Design review of a nanobody against the Clp protease adapter ClpS

Target, ATP-dependent Clp protease adapter protein ClpS: MEHMHPDGETEVMDRPPKRKKKIPESPRKFKVIYHNDDFTPMEFVAWSLQVYFSKSEPDANSIMLEVHKQGKAIVGVYDHQIAESKIYDVTESAREYDFPLRVTGEPE

Starting nanobody (VHH): EVQLLESGGGLVQPGGSLRLSCAASGRADHTYFEGWFRQAPGKGREFVATINWEYGRTYYGDSVKGRFTISRDNSKNTAYLQMNSLRAEDTAVYYCAAIDFQQRDDGTPPSDIYWGQGTQVTVSS

A model of the two together, with the target as the first chain:
Amino acid sequence: MEHMHPDGETEVMDRPPKRKKKIPESPRKFKVIYHNDDFTPMEFVAWSLQVYFSKSEPDANSIMLEVHKQGKAIVGVYDHQIAESKIYDVTESAREYDFPLRVTGEPE
Amino acid sequence: EVQLLESGGGLVQPGGSLRLSCAASGRADHTYFEGWFRQAPGKGREFVATINWEYGRTYYGDSVKGRFTISRDNSKNTAYLQMNSLRAEDTAVYYCAAIDFQQRDDGTPPSDIYWGQGTQVTVSS
């Protein structure tokens, strides 16, 4: 329920507070972003894009180069739960080898 | 330098099973991920499954989750892909791959991705 984070209005959420008549919410989409660092190998970045984000090899390489050259790159747009799951999986994979790769989600 | 050799491909009917093998040689102690990718005619390579040799963690592509299982036999330096409930869309050349890291004092490991030659899997009635 609590979001990291979206709206208020009033603490009371939701709408505020509430549980009465339900109003359908629009699906939320999140941009997933890779951030550059000096220690994560570029080949791991490209591998992880193919493994966790289903990128083709050419697209993964292009995104990896953008991360390197521009400091960050959007890798895709996903429903919130899918984005969180993918961010978790790739982050856990990186940390198994002490790579500091940072992958974040932002509302679209 | 890592060299990878796939085997086990062939022709199978829908609903059937195959087991692919990937024998590795020249593998250094710091090779940490191995996996399978596939390439259907006219398409790029897509991810199928990966295993972390050190920790055994596995991850699967959505289209094969629940049907394919990756495993390894350390005594033979061999990874396996058990493919069950095969479908026509699983038809592809299957490649094993490994990503090899070397640690450095400056904290920037060099790395390479090594690919096998591929083995054909054809699912057809």

The site on ClpS is mostly helical. It combines nonpolar and aromatic residues (Pro41, Phe44, Trp47, Val51, Tyr52, Tyr97, Phe99) with acidic ones (Glu43, Glu57, Asp89, Glu96), and the nanobody meets it with all three CDR loops and part of its framework. Numbering is sequential along each chain, with no antibody scheme applied. All structures and binding outcomes here are computer predictions rather than measurements. Each trial mutates the parent sequence, meaning the best nanobody so far.

Trial 1 makes Ile99Leu in CDR3, which is predicted to be helpful. Isoleucine rests against target Glu43 and Trp47, and leucine keeps both while also reaching Phe44. Branching farther from the backbone probably suits this aromatic patch. Binder Tyr59 also gains a hydrogen bond to target Asp89. Leu99 is carried forward.

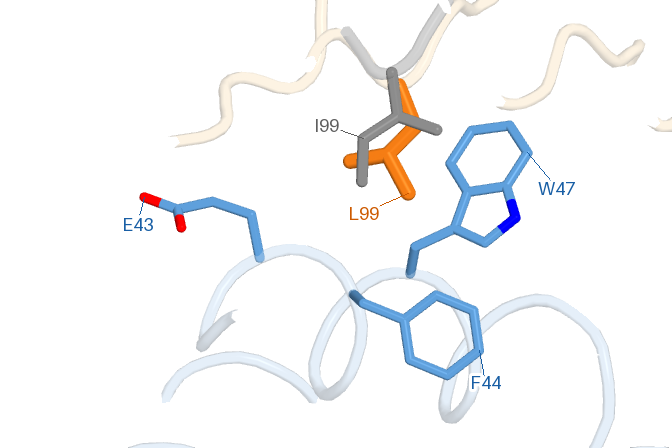
Ile99Leu beside target Glu43, Phe44 and Trp47, with the old side chain gray, the new one orange and target residues blue. Throughout, dashed lines are the polar contacts of just the one model drawn; only those that persist from model to model count as bonds in the text.

Trial 2, Phe33Val/Asn52Arg/Glu54Leu, is predicted to be very harmful and is discarded. In CDR1, valine gives up the ring's contacts with target Phe44, Trp47 and Tyr97. In CDR2, arginine trades hydrogen bonds to target Glu96 and Tyr97 for one to Ser93 and a salt bridge to Glu96, which the new leucine also touches. Binder Arg57 loses its own bridge to that glutamate. Lost aromatic packing may outweigh the gains, though no single mutation can be blamed.

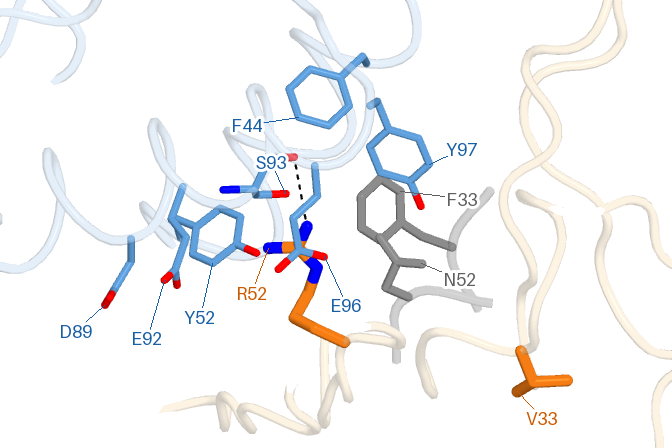
Asn52Arg and Phe33Val among target residues including Phe44, Ser93, Glu96 and Tyr97.

In trial 3, Tyr55Ile/Leu99Ser is predicted to be severely harmful, so the parent sequence stands. The variant cannot be placed reliably on ClpS. Beforehand, Tyr55 in CDR2 only grazes target Glu96 and Tyr97, so the likelier cause is the small, polar serine replacing leucine against target Phe44 and Trp47.

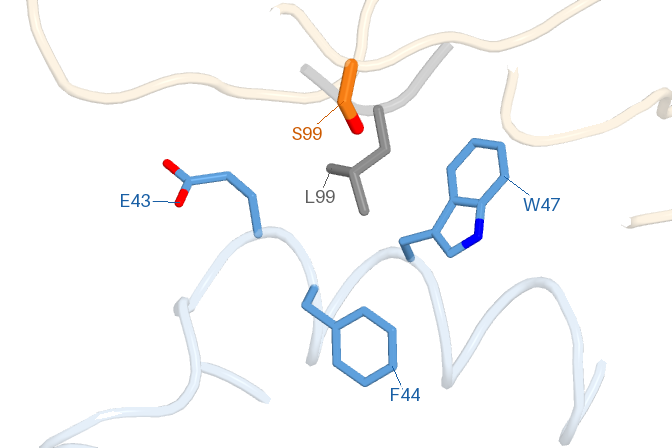
Leu99Ser, laid onto the parent's pose, with target Glu43, Phe44 and Trp47.

Phe101Leu, in trial 4, is predicted to be harmless but brings no clear gain and is not kept. Either side chain at this CDR3 position lies against target Pro41 and Phe99, suggesting that nonpolar bulk is enough without a ring.

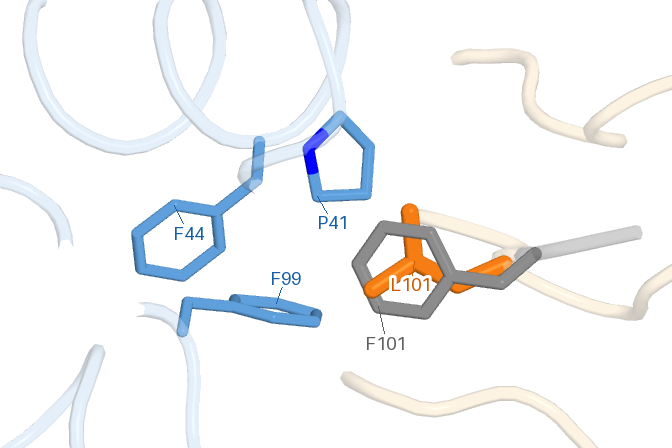
Phe101Leu with target Pro41, Phe44 and Phe99.

Trial 5 introduces Tyr59Arg/Pro109Leu, a pair predicted to be very harmful. Tyr59 in CDR2 covers target Val51, Tyr52 and Asp89 and hydrogen bonds to the aspartate, whereas arginine retains only Tyr52. Binder Arg57 loses its salt bridge to target Glu92, and Leu109 in CDR3 merely brushes target Pro41. Losing the tyrosine is the more plausible cause, and both mutations are dropped.

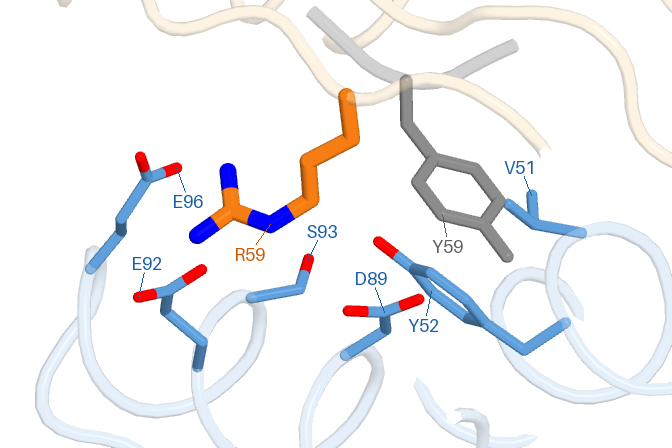
Tyr59Arg near target Val51, Tyr52, Asp89 and Glu92.

For trial 6, Thr31Ile/Pro109Lys, the predicted effect is helpful. Ile31 in CDR1 lightly touches target Tyr97, where threonine has no stable contact, and binder Glu54 settles against the same ring. Neither proline nor lysine at 109 holds on to ClpS. A positive charge may suit the acidic surface, but the contacts explain little of the gain. Both mutations join the parent sequence.

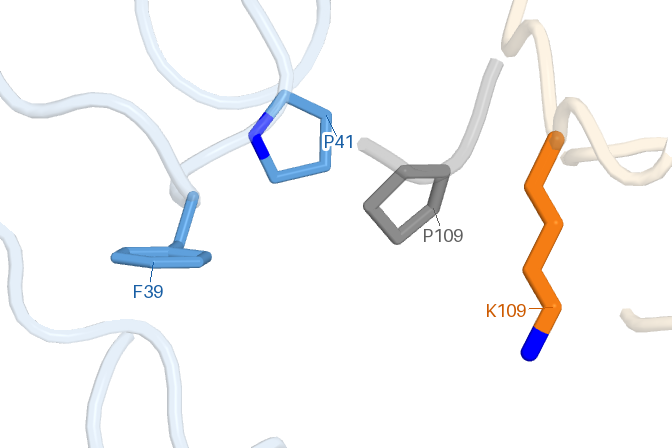
Pro109Lys with target Phe39 and Pro41.

Trial 7, Gly35Leu/Leu99Ile, is predicted to be strongly harmful and is rejected. No dependable bound structure emerges. Restoring isoleucine undoes an earlier gain, yet the starting design docks with it. Suspicion therefore falls on position 35 in CDR1, where glycine just reaches target Trp47 and leucine may find no room.

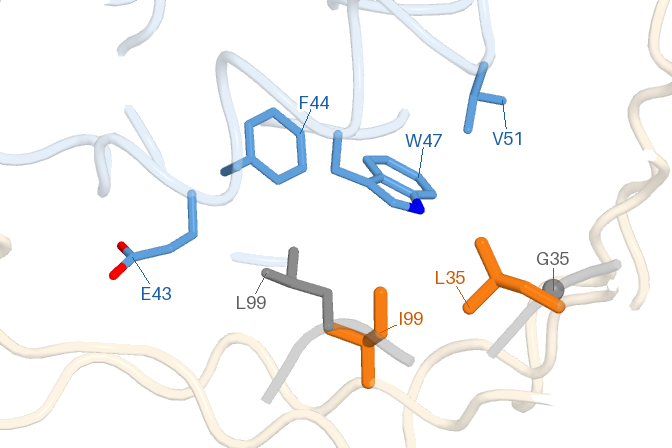
Leu99Ile and Gly35Leu with target Glu43, Phe44, Trp47 and Val51.

Ser111Ala in CDR3 is predicted to be harmful in trial 8, and serine stays. Alanine touches target Pro41 and Glu43 but lacks the hydroxyl that hydrogen bonds to the glutamate. Binder Glu54, Ile113 and Trp115 also lose interactions with target Tyr97, Trp47 and Glu57, respectively, so the cost may extend beyond that bond.

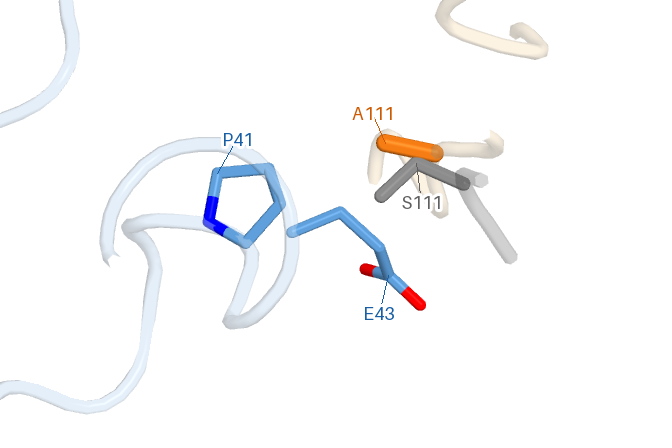
Ser111Ala with target Pro41 and Glu43.

Trial 9 tests Ala98Leu at the base of CDR3, and it is predicted to be harmful. Leucine, like alanine, only skims target Trp47, while binder Trp115 parts from target Glu57 and binder Glu54 from target Tyr97. The added bulk seems to disturb other contacts without supplying its own. Alanine is retained.

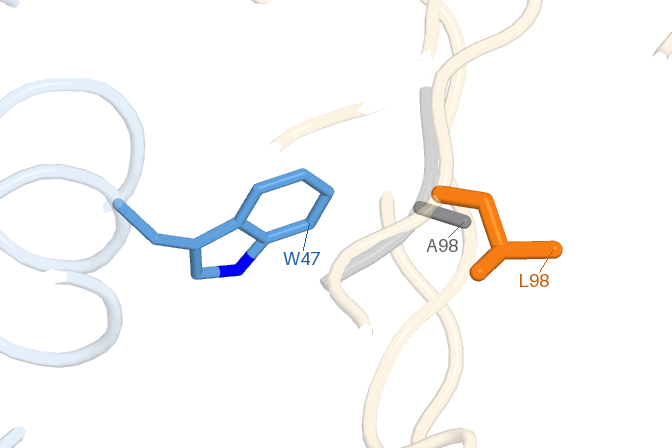
Ala98Leu beside target Trp47.

In trial 10, Tyr32Met/Tyr55Ser/Pro110Ser is predicted to be helpful, and all three are carried forward. Met32 in CDR1 preserves the packing against target Tyr97 and Phe99, along with the backbone hydrogen bond to Tyr97. Binder position 55 stays at the fringe of target Glu96, and position 110 in CDR3 has no lasting contact either way. Binder Glu54 leaves target Tyr97, and binder Ser111 loses its hydrogen bond to target Glu43. These contacts do not account for the improvement.

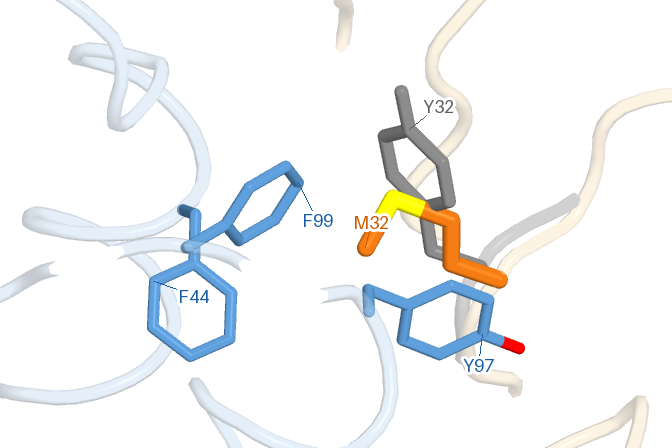
Tyr32Met with target Phe44, Tyr97 and Phe99.

Trial 11 makes Phe33Leu, which is predicted to be harmful and is set aside. Leucine still meets target Phe44 and Trp47 but misses Tyr97, probably because it cannot span the aromatic cluster as the ring does. Binder Ser111 regains its hydrogen bond to target Glu43, while binder Trp115 loses touch with target Glu57.

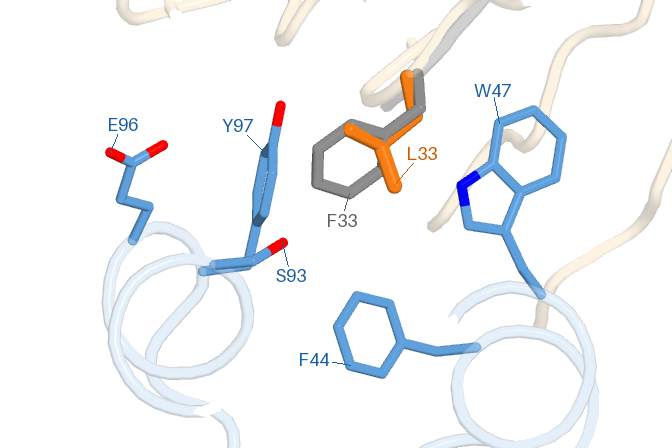
Phe33Leu facing target Phe44, Trp47 and Tyr97.

His30Gly/Phe33Ala/Phe101Leu, in trial 12, is predicted to be harmful and is not adopted. Position 30 in CDR1 has no stable contact before or after. Of their former target partners, Ala33 keeps only Trp47 and Leu101 only Phe99. Since Phe101Leu alone is harmless in an earlier parent, the missing ring at 33 is the leading suspect.

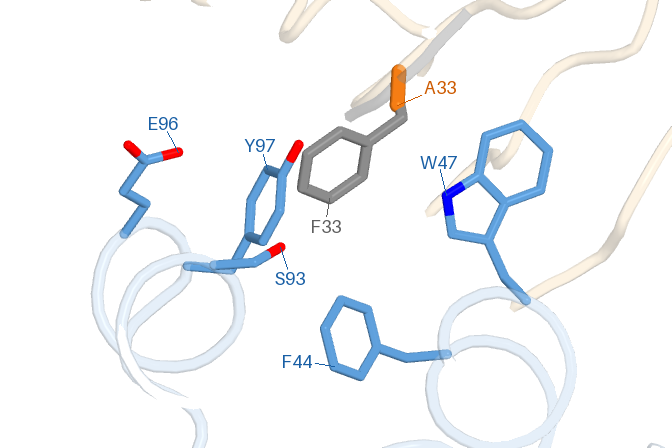
Phe33Ala facing target Phe44, Trp47 and Tyr97.

Trial 13 repeats Ser111Ala in the current parent sequence, where it is again predicted to be harmful. Contact moves from target Glu43 to Pro41, binder Asp112 comes near the like-charged Glu43, and binder Phe101 lifts off target Pro41 and Phe99. This parent already lacks the serine's hydrogen bond to ClpS, so the serine, which stays, may help by positioning CDR3.

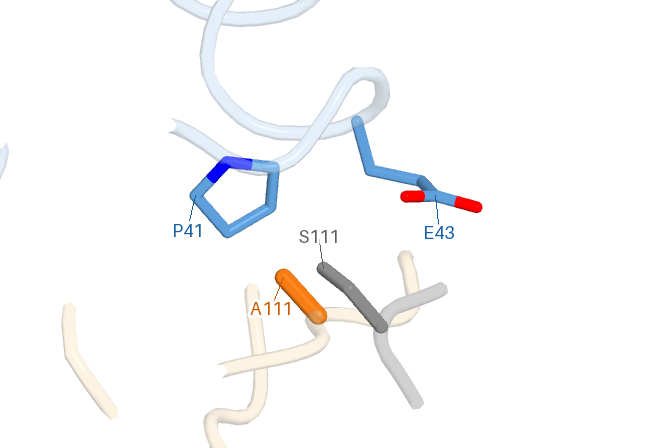
Ser111Ala beside target Pro41 and Glu43.

Trial 14, Ser111Ala/Ile113Thr, is predicted to be harmful, leaving the parent sequence unchanged. Alanine again exchanges target Glu43 for Pro41, while threonine in CDR3 maintains isoleucine's contact with target Trp47. Ser111Ala could explain the loss alone, so the threonine's effect is unresolved.

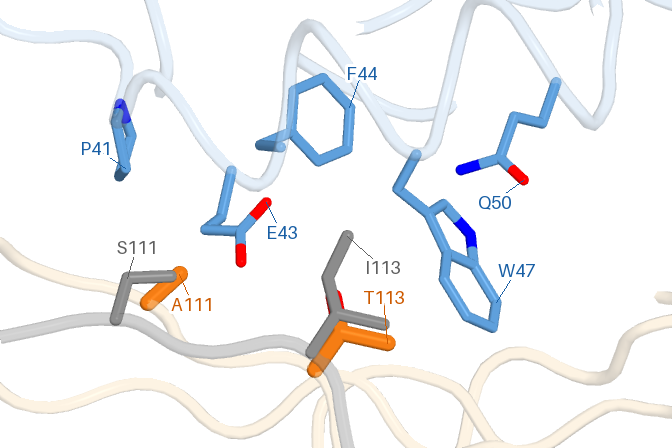
Ile113Thr and Ser111Ala with target Pro41, Glu43, Phe44, Trp47 and Gln50.

In trial 15, Phe33Asp is predicted to be harmless, roughly matching the parent sequence without replacing it. Aspartate loses target Phe44 and Tyr97 but stays against Trp47 and hydrogen bonds to it. Meanwhile binder Met32 reaches target Phe44, and binder Ser55 hydrogen bonds to target Glu96. These gains may offset the missing ring, and the nonpolar replacements tried here have no side-chain group able to make that bond to tryptophan.

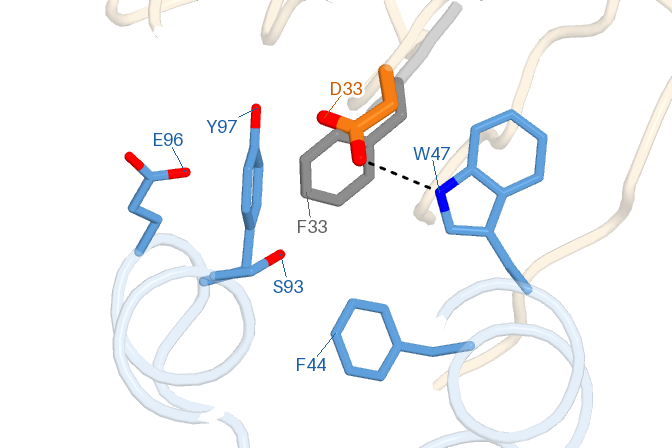
Phe33Asp with target Phe44, Trp47, Glu96 and Tyr97.

Ala97Leu, at the base of CDR3, is predicted to be very harmful in trial 16 and is discarded. Both side chains contact target Trp47, but with leucine the binder's framework Phe37 loses that tryptophan and its Trp115 loses target Glu57. The larger residue probably crowds a closely fitted area.

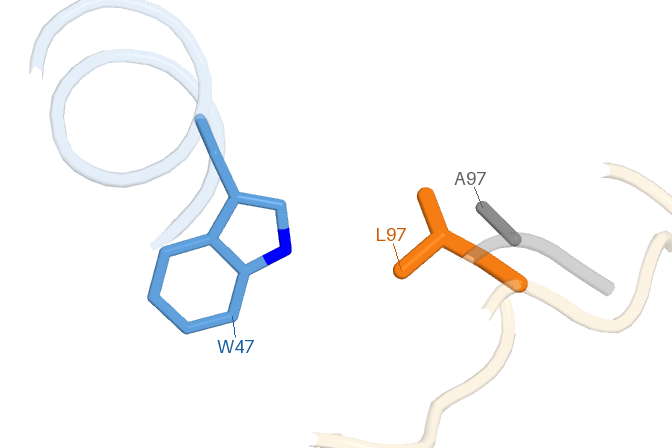
Ala97Leu beside target Trp47.

The best design carries Thr31Ile/Tyr32Met/Tyr55Ser/Ile99Leu/Pro109Lys/Pro110Ser. It is predicted to bind far better than the starting nanobody, and its interface is modelled with confidence.

Final sequence: EVQLLESGGGLVQPGGSLRLSCAASGRADHIMFEGWFRQAPGKGREFVATINWESGRTYYGDSVKGRFTISRDNSKNTAYLQMNSLRAEDTAVYYCAALDFQQRDDGTKSSDIYWGQGTQVTVSS

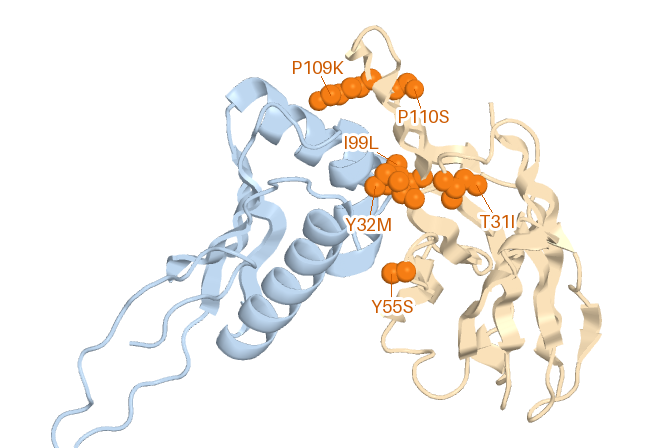
The whole final complex, with ClpS pale blue, the nanobody pale orange and side chains that differ from the start as orange spheres.

The predictions favor close nonpolar packing around target Phe44 and Trp47. On the binder, that means leucine at 99 and phenylalanine at 33, supported by Phe37, Ala97 and Ile113. Aspartate is a comparable alternative at 33, and either phenylalanine or leucine serves at 101 against target Pro41 and Phe99. Binder Tyr59 is worth keeping against target Val51, Tyr52 and Asp89.

Around this core, the favored design has hydrogen bonds from binder Asn52 to target Glu96 and Tyr97, and a backbone hydrogen bond between binder position 32 and target Tyr97. Binder Arg45 and Arg57 form salt bridges with target Glu57 and Glu96, and binder Ser111 sits beside target Glu43. The predictions disfavor leucine in place of the binder's small Ala97 and Ala98, smaller nonpolar residues at 33, and alanine at 111. On the weaker evidence of combined mutations, they also argue against leucine at 35, serine at 99 and arginine at 52 or 59, despite the acidic surface nearby.